Researcher: The target is 3-oxoacyl-[acyl-carrier protein] reductase from leotiomyceta, possibly a single domain of it.

Target sequence: MASVEGRVVSENHPGSAPRANRGLTANVIQVALTGGASGIGLEAAKLLSERGAILSIADVNQQGLDDALKAIKGNKHIATAVDVRDGAQVKDWIGKTVQQFGRLDSGVNLAGVARMQAPITEGTDDDWDFMMGVNGKGVFHCMREQLKHMKNGGSIVNAASIQGMVGCANTSIYAASKSVVISLTKSVAREVGPRNIRVNCIAPGVVKTPLLDPFEKGGQKVPTTMQCFDRQAHPIEIARVIAFLVSDEASYITGSNYPVDGGTTA

Starting nanobody, numbered sequentially like the target: EVQLVESGGGLVQPGGSLRLSCVGSGRILNIASVGWYRQAPGQEPEFLARISDRGRTNYADSVKGRFTISRDLAKSTVYLQMDYLKPEDTAVYYCNAIFGLGFLTAWGQGTQVTVSS

The predicted pose of the binder on its target:
Amino acid sequence: MASVEGRVVSENHPGSAPRANRGLTANVIQVALTGGASGIGLEAAKLLSERGAILSIADVNQQGLDDALKAIKGNKHIATAVDVRDGAQVKDWIGKTVQQFGRLDSGVNLAGVARMQAPITEGTDDDWDFMMGVNGKGVFHCMREQLKHMKNGGSIVNAASIQGMVGCANTSIYAASKSVVISLTKSVAREVGPRNIRVNCIAPGVVKTPLLDPFEKGGQKVPTTMQCFDRQAHPIEIARVIAFLVSDEASYITGSNYPVDGGTTA
Amino acid sequence: EVQLVESGGGLVQPGGSLRLSCVGSGRILNIASVGWYRQAPGQEPEFLARISDRGRTNYADSVKGRFTISRDLAKSTVYLQMDYLKPEDTAVYYCNAIFGLGFLTAWGQGTQVTVSS
């Protein structure tokens, strides 16, 4: 019998609901997601909502958040303008999320920036602070607040990059910031494993996202190199891996870094 | 492949000005980190200025205050305005583009700048 999985309650105890109307245990998951205004984050929000998730999406881009709410399935989602570098904003965002939803099942931390593609000798302290603040410290802020409220059995997916795994000239500060994400993922996974909370990261290759430049929306093609396929990834191809890692199908996967790069690092 | 073309070089007297241009395939320079370098015969290349994909600029100390890098998004062109030129500025000038999160780079063929009386 098909379950009534679209019926959503904000209760944190699905075991108190009658089981007869589901056939299988079908849980509505409540997800805090950063980077949700565009790119991979928007596609992940769309895909998770299609699978019955209720989302609290965050981004710095208020217009993009307004557009994202119109694009995702359902009417219980919320959106908040958040700068992940600001720990107080992240704390307030997660607090609002839990107040509204009553629980938090998963965190999906995809906010990131790339700045200053140049040799390290041209890097500035401001470049360092900006990229480390968003990509590294921002993920730390999000996990810290999410885990204070997350139900046992939950999950976190963080966005690293293949550049956090391998060297690439002219992106040293960015690469370092994404290595921080990989390292945080491994350490936190060991801390929360006893709570049956899984913590993983993805390492995308070249994907059409806002990190690549808004002018790509004008239809220009970026030349393909190093990946096995004659194309860049579409954001949905990354989002599918995120949705898998969030789901119970990834039940024995934690502390892992998943390249999604069309073979770029092979 | 992406091709870059520099232009605007030439002969100029000391104290004069030149504006170099860098263009590339399509609108690639609208999404690139673009740098200017120069190389005199028998010398190593010297970094001069860079404009990031988001418009932030950085300058070598040797040219700060005399050179200005800028981007015209409508023309997809990056400029190097060079003022108060000195004989020591004589070199071949190259533009460089870095894009695709660092995976792709391109260089132009260079344009000669000669500063002499």
């Amino acid at each position: 019998m098909a379950s009534v999985e679209g019926r959503v309650v904000s209760e944190n105890h699905p075991g108190s609901a009658p089981r007869a109307n589901r056939g299988l245990t079908a849980n509505v998951i409540q997800v805090a997601l950063t980077g949700g205004a565009s790119g991979i984050g928007l596609e992940a929000a769309k895909l998770l909502s299609e699978r019955g998730a209720i989302l609290s999406i965050a981004d710095v881009n208020q217009q993009g958040l307004d557009d994202a709410l119109k694009a995702i399935k359902g009417n219980k989602h919320i959106a908040t303008a958040v700068d992940v570098r600001d720990g107080a904003q992240v704390k307030d965002w997660i607090g609002k999320t839990v107040q509204q939803f009553g629980r938090l099942d998963s965190g999906v931390n995809l906010a990131g920036v790339a700045r200053m593609q140049a040799p390290i000798t041209e890097g500035t302290d401001d470049d360092w602070d900006f990229m480390m603040g968003v990509n590294g410290k921002g993920v730390f802020h999000c996990m810290r607040e999410q885990l204070k409220h997350m139900k046992n059995g939950g999950s976190i997916v963080n966005a690293a990059s293949i550049q956090g795994m391998v060297g690439c000239a002219n992106t040293s500060i960015y690469a370092a910031s994404k290595s921080v994400v990989i390292s945080l993922t491994k350490s936190v996974a060991r801390e929360v494993g006893p709570r049956n909370i899984r913590v993983n990261c993805i390492a995308p290759g070249v994907v059409k996202t806002p990190l690549l430049d808004p002018f790509e929306k004008g239809g220009q093609k970026v030349p393909t190199t190093m990946q096995c396929f004659d194309r860049q990834a579409h954001p949905i191809e990354i989002a599918r891996v995120i949705a898998f890692l969030v789901s119970d199908e990834a039940s024995y996967i934690t502390g892992s870094n998943y390249p999604v790069d069309g073979g770029t690092t092979a | 492949e992406v091709q870059l073309v520099e232009s605007g070089g030439g002969l100029v007297q000391p104290g004069g000005s030149l504006r170099l241009s860098c263009v590339g395939s399509g609108r690639i320079l609208n999404i690139a980190s673009v740098g200017w370098y120069r190389q005199a015969p028998g010398q190593e290349p010297e970094f001069l200025a860079r404009i990031s994909d988001r418009g932030r600029t950085n300058y070598a100390d040797s040219v700060k205050g005399r050179f200005t890098i800028s981007r015209d998004l409508a023309k997809s062109t990056v400029y190097l305005q060079m003022d108060y030129l000195k004989p020591e500025d004589t070199a071949v000038y190259y533009c460089n583009a870095i894009f695709g999160l660092g995976f792709l780079t391109a260089w132009g063929q260079g344009t000669q700048v000669t500063v002499s009386s």

Modeller: Structures and outcomes alike are computed here: the rankings rest on predicted interface scores, and no affinity has been measured.

Researcher: Start with R27L, in CDR1. How does this mutant stack up against the starting design on predicted binding?

Modeller: Ahead of it, by a plain margin, so it becomes the running best. Arg27 only grazes the target's Gln220, whereas Leu27 packs against the target's Pro214. A likely reason is that a greasy side chain suits proline better than a charged one does.

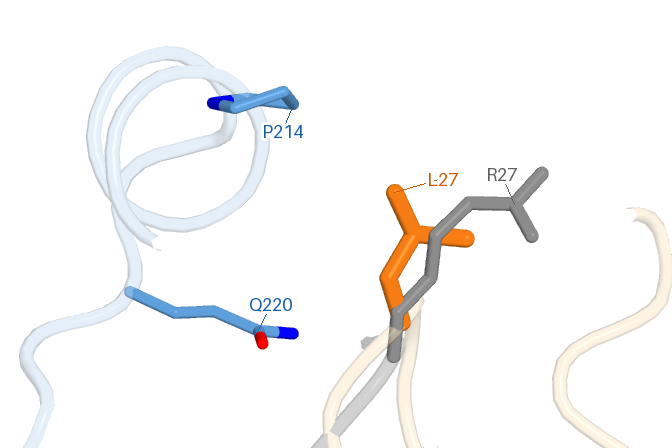
R27L beside the target's Pro214 and Gln220, with the old side chain in gray, the new one in orange and the target's residues in blue. The close-ups each come from a single predicted structure, whose polar contacts are dashed; a bond that most other predictions lack is treated as absent in the text.

Researcher: Next is S33G, also in CDR1. What is the expected affinity change?

Modeller: A large decrease, so the running best stays as it is. The Ser33 side chain hydrogen-bonds to the backbone of the target's Gln117 and rests against that residue. Gly33 hardly meets it. Nearby, the backbone of the binder's Ile31 picks up a hydrogen bond to Gln117 but loses its packing on the target's Leu211. Glycine has no side chain to replace serine's hydrogen bond, which probably accounts for much of the loss.

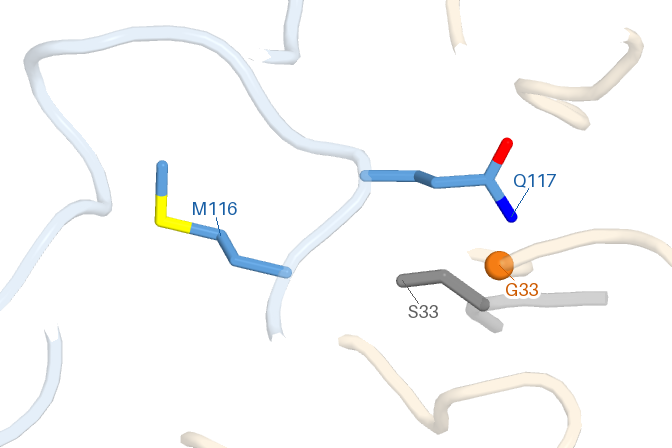
S33G beside the target's Met116 and Gln117.

Researcher: Now four substitutions together: G26Y + S52N + N58F + F103Y, spread over all three CDRs. Is this mutant worse at binding than the running best?

Modeller: Yes, far worse by prediction, and it is dropped. In the running best, Gly26 lightly touches the target's Gln220, Ser52 and Asn58 pack on its Met116, and Phe103 packs on its Cys168 and Met226. With all four changed, the model finds no binding arrangement it can trust. Nothing here separates the four, so none can be singled out.

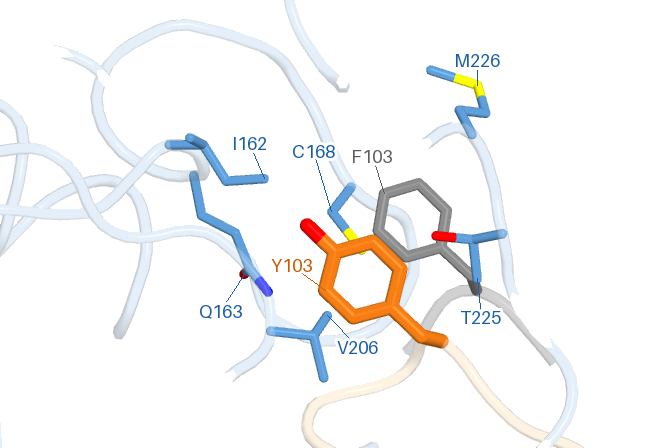
F103Y, from the four-substitution mutant, near the target's Ile162, Gln163, Cys168, Val206, Thr225 and Met226.

Researcher: Take G26F + F99Y + L101A + T105S, one substitution in CDR1 and three in CDR3. How is the predicted favourability of binding affected?

Modeller: It goes down sharply, and the running best is kept. Before the change, Phe99 packs on the target's Pro223. Leu101 packs on the target's Val206, while its backbone hydrogen-bonds to Gln117 and Gln163. Gly26 and Thr105 make only slight contact. The mutant has no dependable pose. L101A removes greasy bulk, which may contribute, but the group doesn't isolate it.

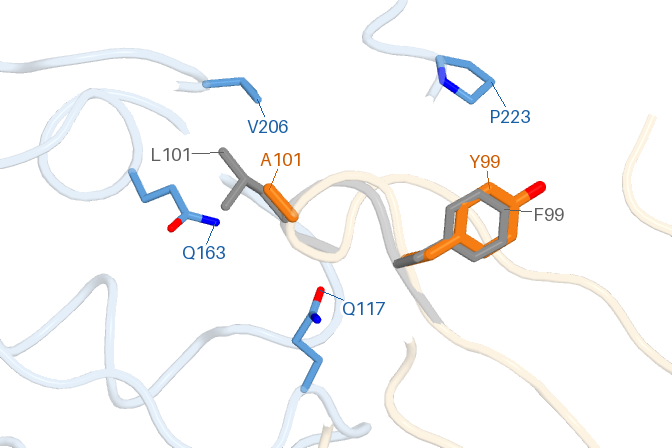
L101A and F99Y laid onto the earlier design's pose, near the target's Gln117, Gln163, Val206 and Pro223.

Researcher: Back to position 33 with S33T alone. How does it compare with the running best on predicted binding?

Modeller: Far behind, so it isn't carried forward. Ser33's hydrogen bond to the backbone of Gln117, and its packing there, can no longer be placed with confidence. Threonine keeps the hydroxyl group, so the likelier problem is its extra methyl group in a spot that seems to take only a small side chain.

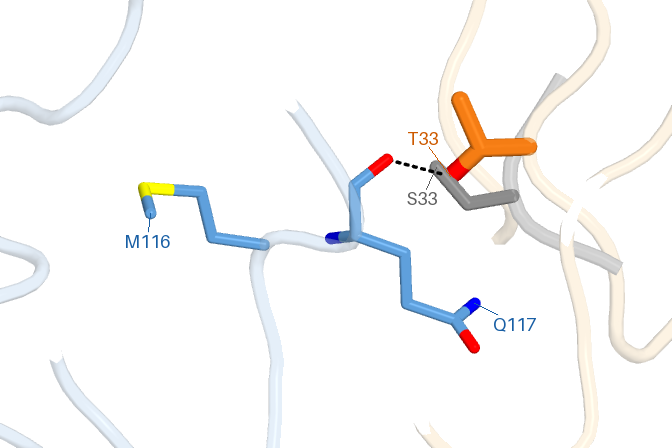
S33T beside the target's Met116 and Gln117.

Researcher: R56H, in CDR2: what change in affinity is expected?

Modeller: A plain increase, and this mutant becomes the running best. Arg56 forms salt bridges with the target's Asp126 and Asp127, but it also sits close to Arg115, which carries the same charge. His56 gives up the salt bridges and packs on the target's Arg115 and Met116. Around it, the binder's Ser52 side chain gains a hydrogen bond to the backbone of Arg115, and Asn58 gains one to Asp127. Less positive charge beside Arg115 is a plausible reason for the gain.

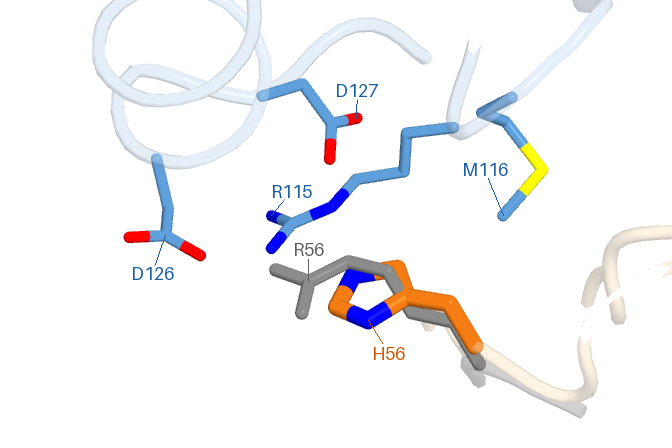
R56H beside the target's Arg115, Met116, Asp126 and Asp127.

Researcher: S33Q + I51E + S52Q + I98N comes next. Is this mutant predicted to bind worse than the running best?

Modeller: Yes, much worse, and the running best stands. Ser33 and Ser52 lose their hydrogen bonds to the backbones of the target's Gln117 and Arg115, and Ile98 loses its packing on Gln117 and Asn170. Ile51 had little contact to lose. The predicted complex no longer settles. Position 33 has now failed with glycine and threonine on their own, so S33Q may well matter, but the other three can't be cleared.

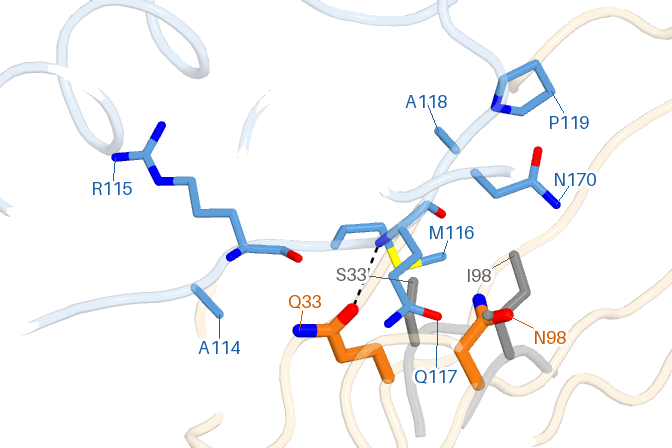
I98N and S33Q near the target's Ala114, Arg115, Met116, Gln117, Ala118, Pro119 and Asn170.

Researcher: And S33T + R54S + H56R + T105E, which puts arginine back at position 56? What happens to the favourability of binding?

Modeller: It is predicted to fall a long way, so this mutant is set aside. The contacts of Ser33 with Gln117 and of His56 with Arg115 and Met116 are no longer reliably modelled. Arg54 had no steady partner, and Thr105 only brushed Asn170. S33T was just as damaging alone in an earlier background, so it could explain the result, leaving the other three unjudged.

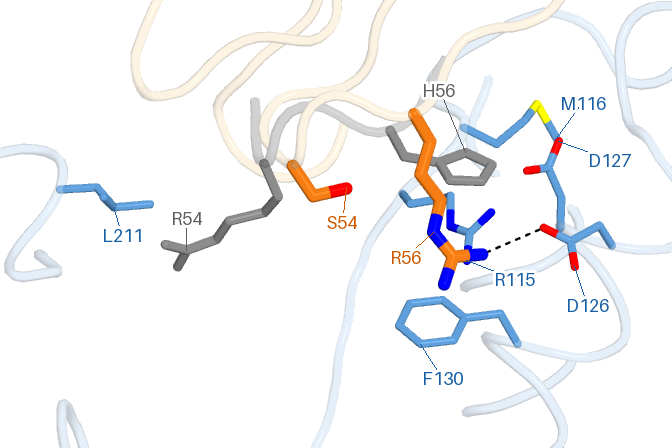
H56R and R54S near the target's Arg115, Met116, Asp126, Asp127, Phe130 and Leu211.

Researcher: How does I28T + R50S + F99P + L104F stack up against the running best?

Modeller: Far behind it in the predictions, and it goes no further. Arg50, in CDR2, makes a salt bridge with the target's Glu122 and packs on Met116 and Ala118. Ile28 packs on Phe215 and Pro223, and Phe99 and Leu104 both pack on Pro223. None of this survives in a trustworthy pose. Serine can't replace arginine's charge opposite Glu122, a likely cost, though the effect isn't isolated here.

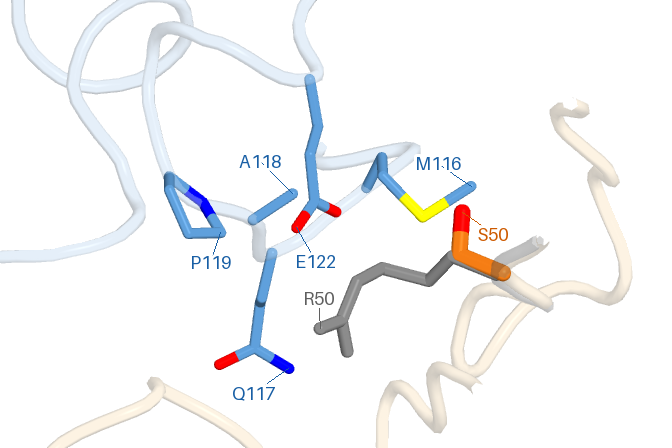
R50S laid onto the earlier design's pose, near the target's Met116, Gln117, Ala118, Pro119 and Glu122.

Researcher: A single substitution in CDR1, I31V. What is the expected affinity change?

Modeller: None to speak of, so the running best is unchanged. Ile31 and Val31 both pack on the target's Leu211 and Leu212. Both are branched, greasy side chains, and the slightly smaller one appears to serve as well.

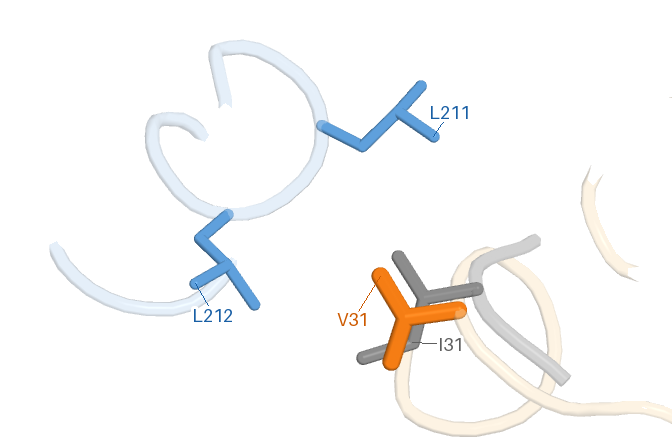
I31V beside the target's Leu211 and Leu212.

Researcher: Consider L27R + N30D + I31L + L104F, which restores the original arginine at position 27. Is it worse at binding than the running best?

Modeller: No, it's predicted to be plainly better, and it becomes the running best. Arg27 swaps packing on Pro214 for light contact with the target's Pro214, Phe215 and Gln220. Residue 30 has no steady contact before or after. Leu31 packs on Leu212, Phe215 and Val222, where Ile31 met Leu211 and Leu212. Phe104 packs on Thr225, where Leu104 met Pro223. The broader greasy contact at 31 is a candidate for the gain, but the four arrived together.

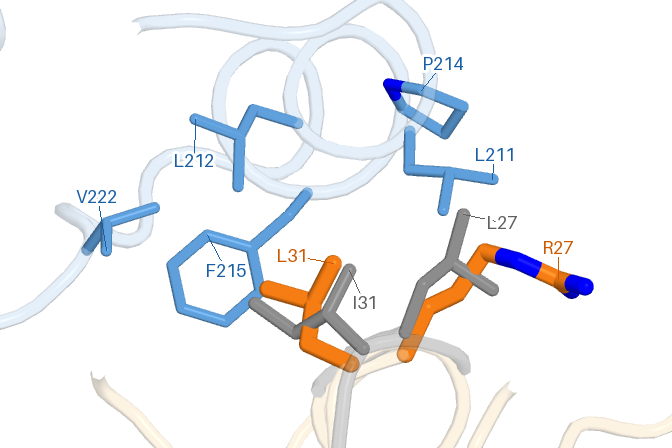
I31L and L27R near the target's Leu211, Leu212, Pro214, Phe215 and Val222.

Researcher: Then F104L tests one of those four by itself. How is the favourability of binding affected?

Modeller: It is essentially unaffected in the predictions, and the running best stays. Leu104 packs on the target's Thr225 just as Phe104 does, so either greasy side chain seems to suffice. That makes L104F an unlikely source of the previous gain.

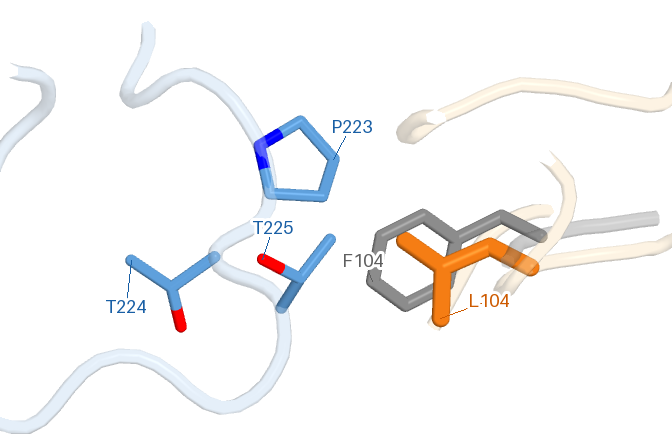
F104L beside the target's Pro223, Thr224 and Thr225.

Researcher: G102M, in the middle of CDR3. Where does this mutant stand against the running best?

Modeller: Behind it, by a plain margin, so it is not kept. Gly102's backbone hydrogen-bonds to the target's Gln117 and Asn170. Met102 instead packs on Val206, Leu212 and Val222. The backbone of the binder's Gly100 gains hydrogen bonds to Gln117 and Gln163, and Arg27 now packs on Pro214. Against that, Phe99 loses Pro223, Leu101 loses Val206 and Phe104 loses Thr225. The long side chain probably forces the loop to shift, at its neighbours' expense.

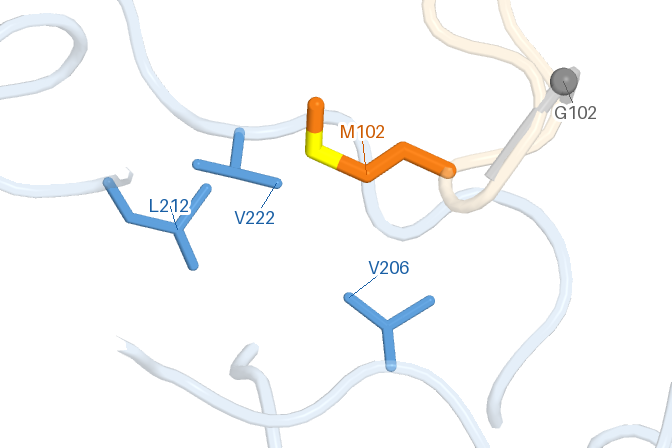
G102M beside the target's Val206, Leu212 and Val222, with the old binder laid onto the new pose.

Researcher: R50I puts a greasy side chain at position 50. What affinity change is expected?

Modeller: A large decrease, and the running best holds. Arg50's salt bridge with Glu122 and its packing on Met116 and Ala118 give way to a complex the model can't place reliably. Isoleucine has no charge to offer Glu122, the likeliest reason. This time the substitution stands alone, so the loss belongs to position 50.

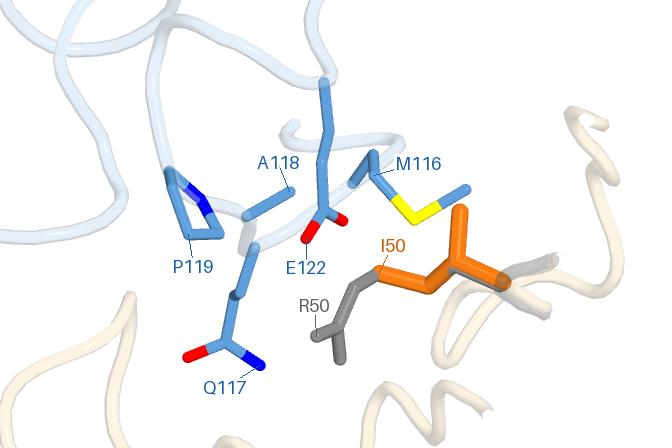
R50I laid onto the earlier design's pose, near the target's Met116, Gln117, Ala118, Pro119 and Glu122.

Researcher: Is L31V + H56Y + F99W + F104A worse at binding than the running best?

Modeller: Yes, far worse by prediction, and it is discarded. At stake are Leu31's packing on Leu212, Phe215 and Val222, His56's packing on Arg115 and hydrogen bond to Asp127, and the packing of Phe99 on Pro223 and Phe104 on Thr225. No credible pose remains to show what became of them, and the group doesn't reveal which substitution is to blame.

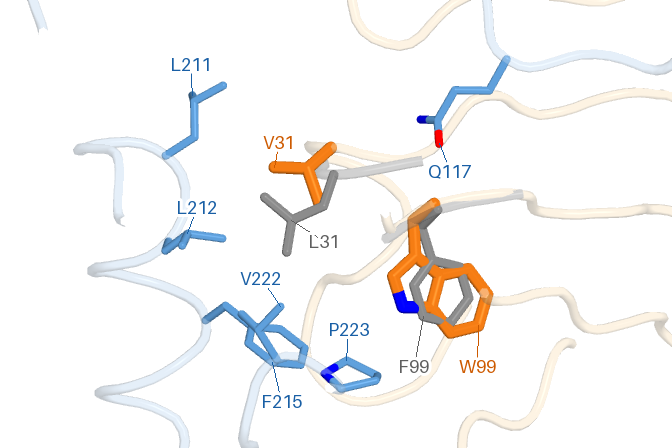
L31V and F99W laid onto the earlier design's pose, near the target's Gln117, Leu211, Leu212, Phe215, Val222 and Pro223.

Researcher: R54Y, in CDR2, changes a residue that just brushes the target's Leu211. What does it do to the favourability of binding?

Modeller: The predictions send it down steeply, so the running best remains. Tyr54 does gain packing on the target's Arg115. But Arg50 and Ser52 both lose their packing on Met116, and His56 loses its hydrogen bond to Asp127. The bulky ring seems to disturb neighbours that matter more than its own new contact.

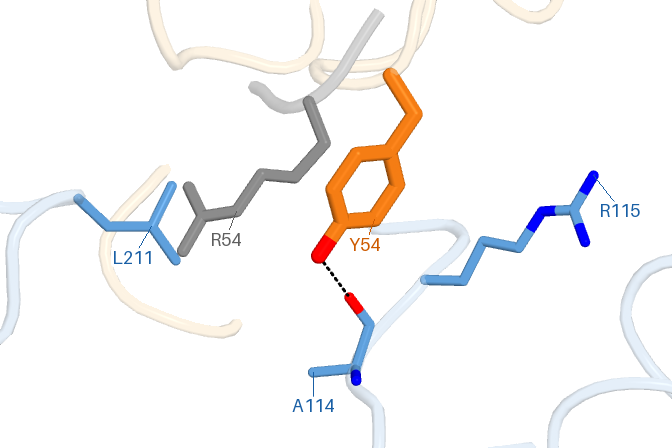
R54Y near the target's Ala114, Arg115 and Leu211.

Researcher: F103Y appeared earlier in a group of four. How does it compare with the running best when made alone?

Modeller: Roughly level in predicted binding, so the running best is retained. Phe103 and Tyr103 both pack on the target's Cys168 and Met226, as might be expected of two aromatic rings of similar size. Ser52's hydrogen bond to the backbone of Arg115 and Phe104's packing on Thr225 disappear, and the contacts don't explain why that costs nothing. In this background, at least, F103Y is not harmful.

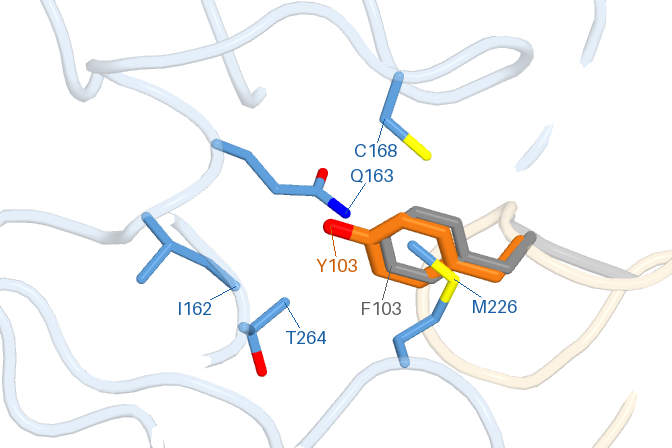
F103Y near the target's Ile162, Gln163, Cys168, Met226 and Thr264.

Researcher: Which design ends up best, and how does it differ from the start?

Modeller: The L27R + N30D + I31L + L104F mutant, built on R56H. It is predicted to bind far better than the starting nanobody. Since position 27 is arginine again, the net substitutions are N30D, I31L, R56H and L104F.

Final design: EVQLVESGGGLVQPGGSLRLSCVGSGRILDLASVGWYRQAPGQEPEFLARISDRGHTNYADSVKGRFTISRDLAKSTVYLQMDYLKPEDTAVYYCNAIFGLGFFTAWGQGTQVTVSS

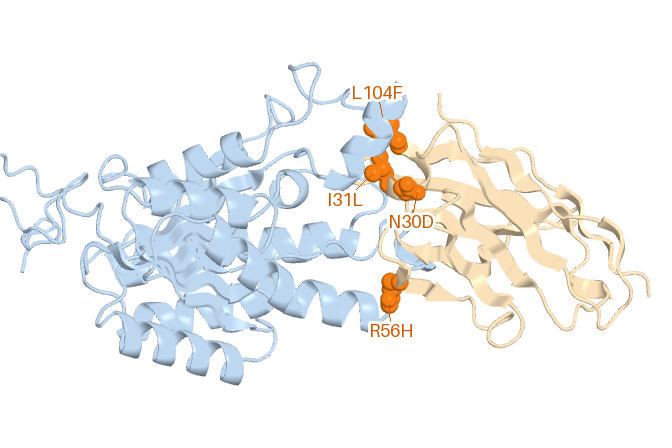
The whole final complex, with the target in pale blue, the binder in pale orange and the side chains that differ from the start as orange spheres.

Researcher: What does this target want from a binder, then?

Modeller: The predictions favor a small serine at 33, hydrogen-bonded to the backbone of the target's Gln117; glycine and threonine each fail there alone. They favor arginine at 50, paired with Glu122, and the uncharged isoleucine fails alone. At 56, histidine does better than arginine beside the target's Arg115, and in the final model it also hydrogen-bonds to Asp127.

Position 31 wants a greasy side chain against the target's Leu212 and its surroundings. Isoleucine and valine are level, while leucine's advantage is unproven because it came with other changes. Position 103 accepts phenylalanine or tyrosine against Cys168 and Met226, and 104 accepts leucine or phenylalanine near Thr225. Glycine is favored at 102, where methionine costs neighbouring contacts.

Tyrosine at 54 is best avoided. Position 27 stays open: leucine helps in the starting design, yet arginine sits in the best one. Phe99 and Leu101 make greasy contacts with Pro223 and Val206 that look worth keeping, but they were changed only in groups, so their individual weight is unknown.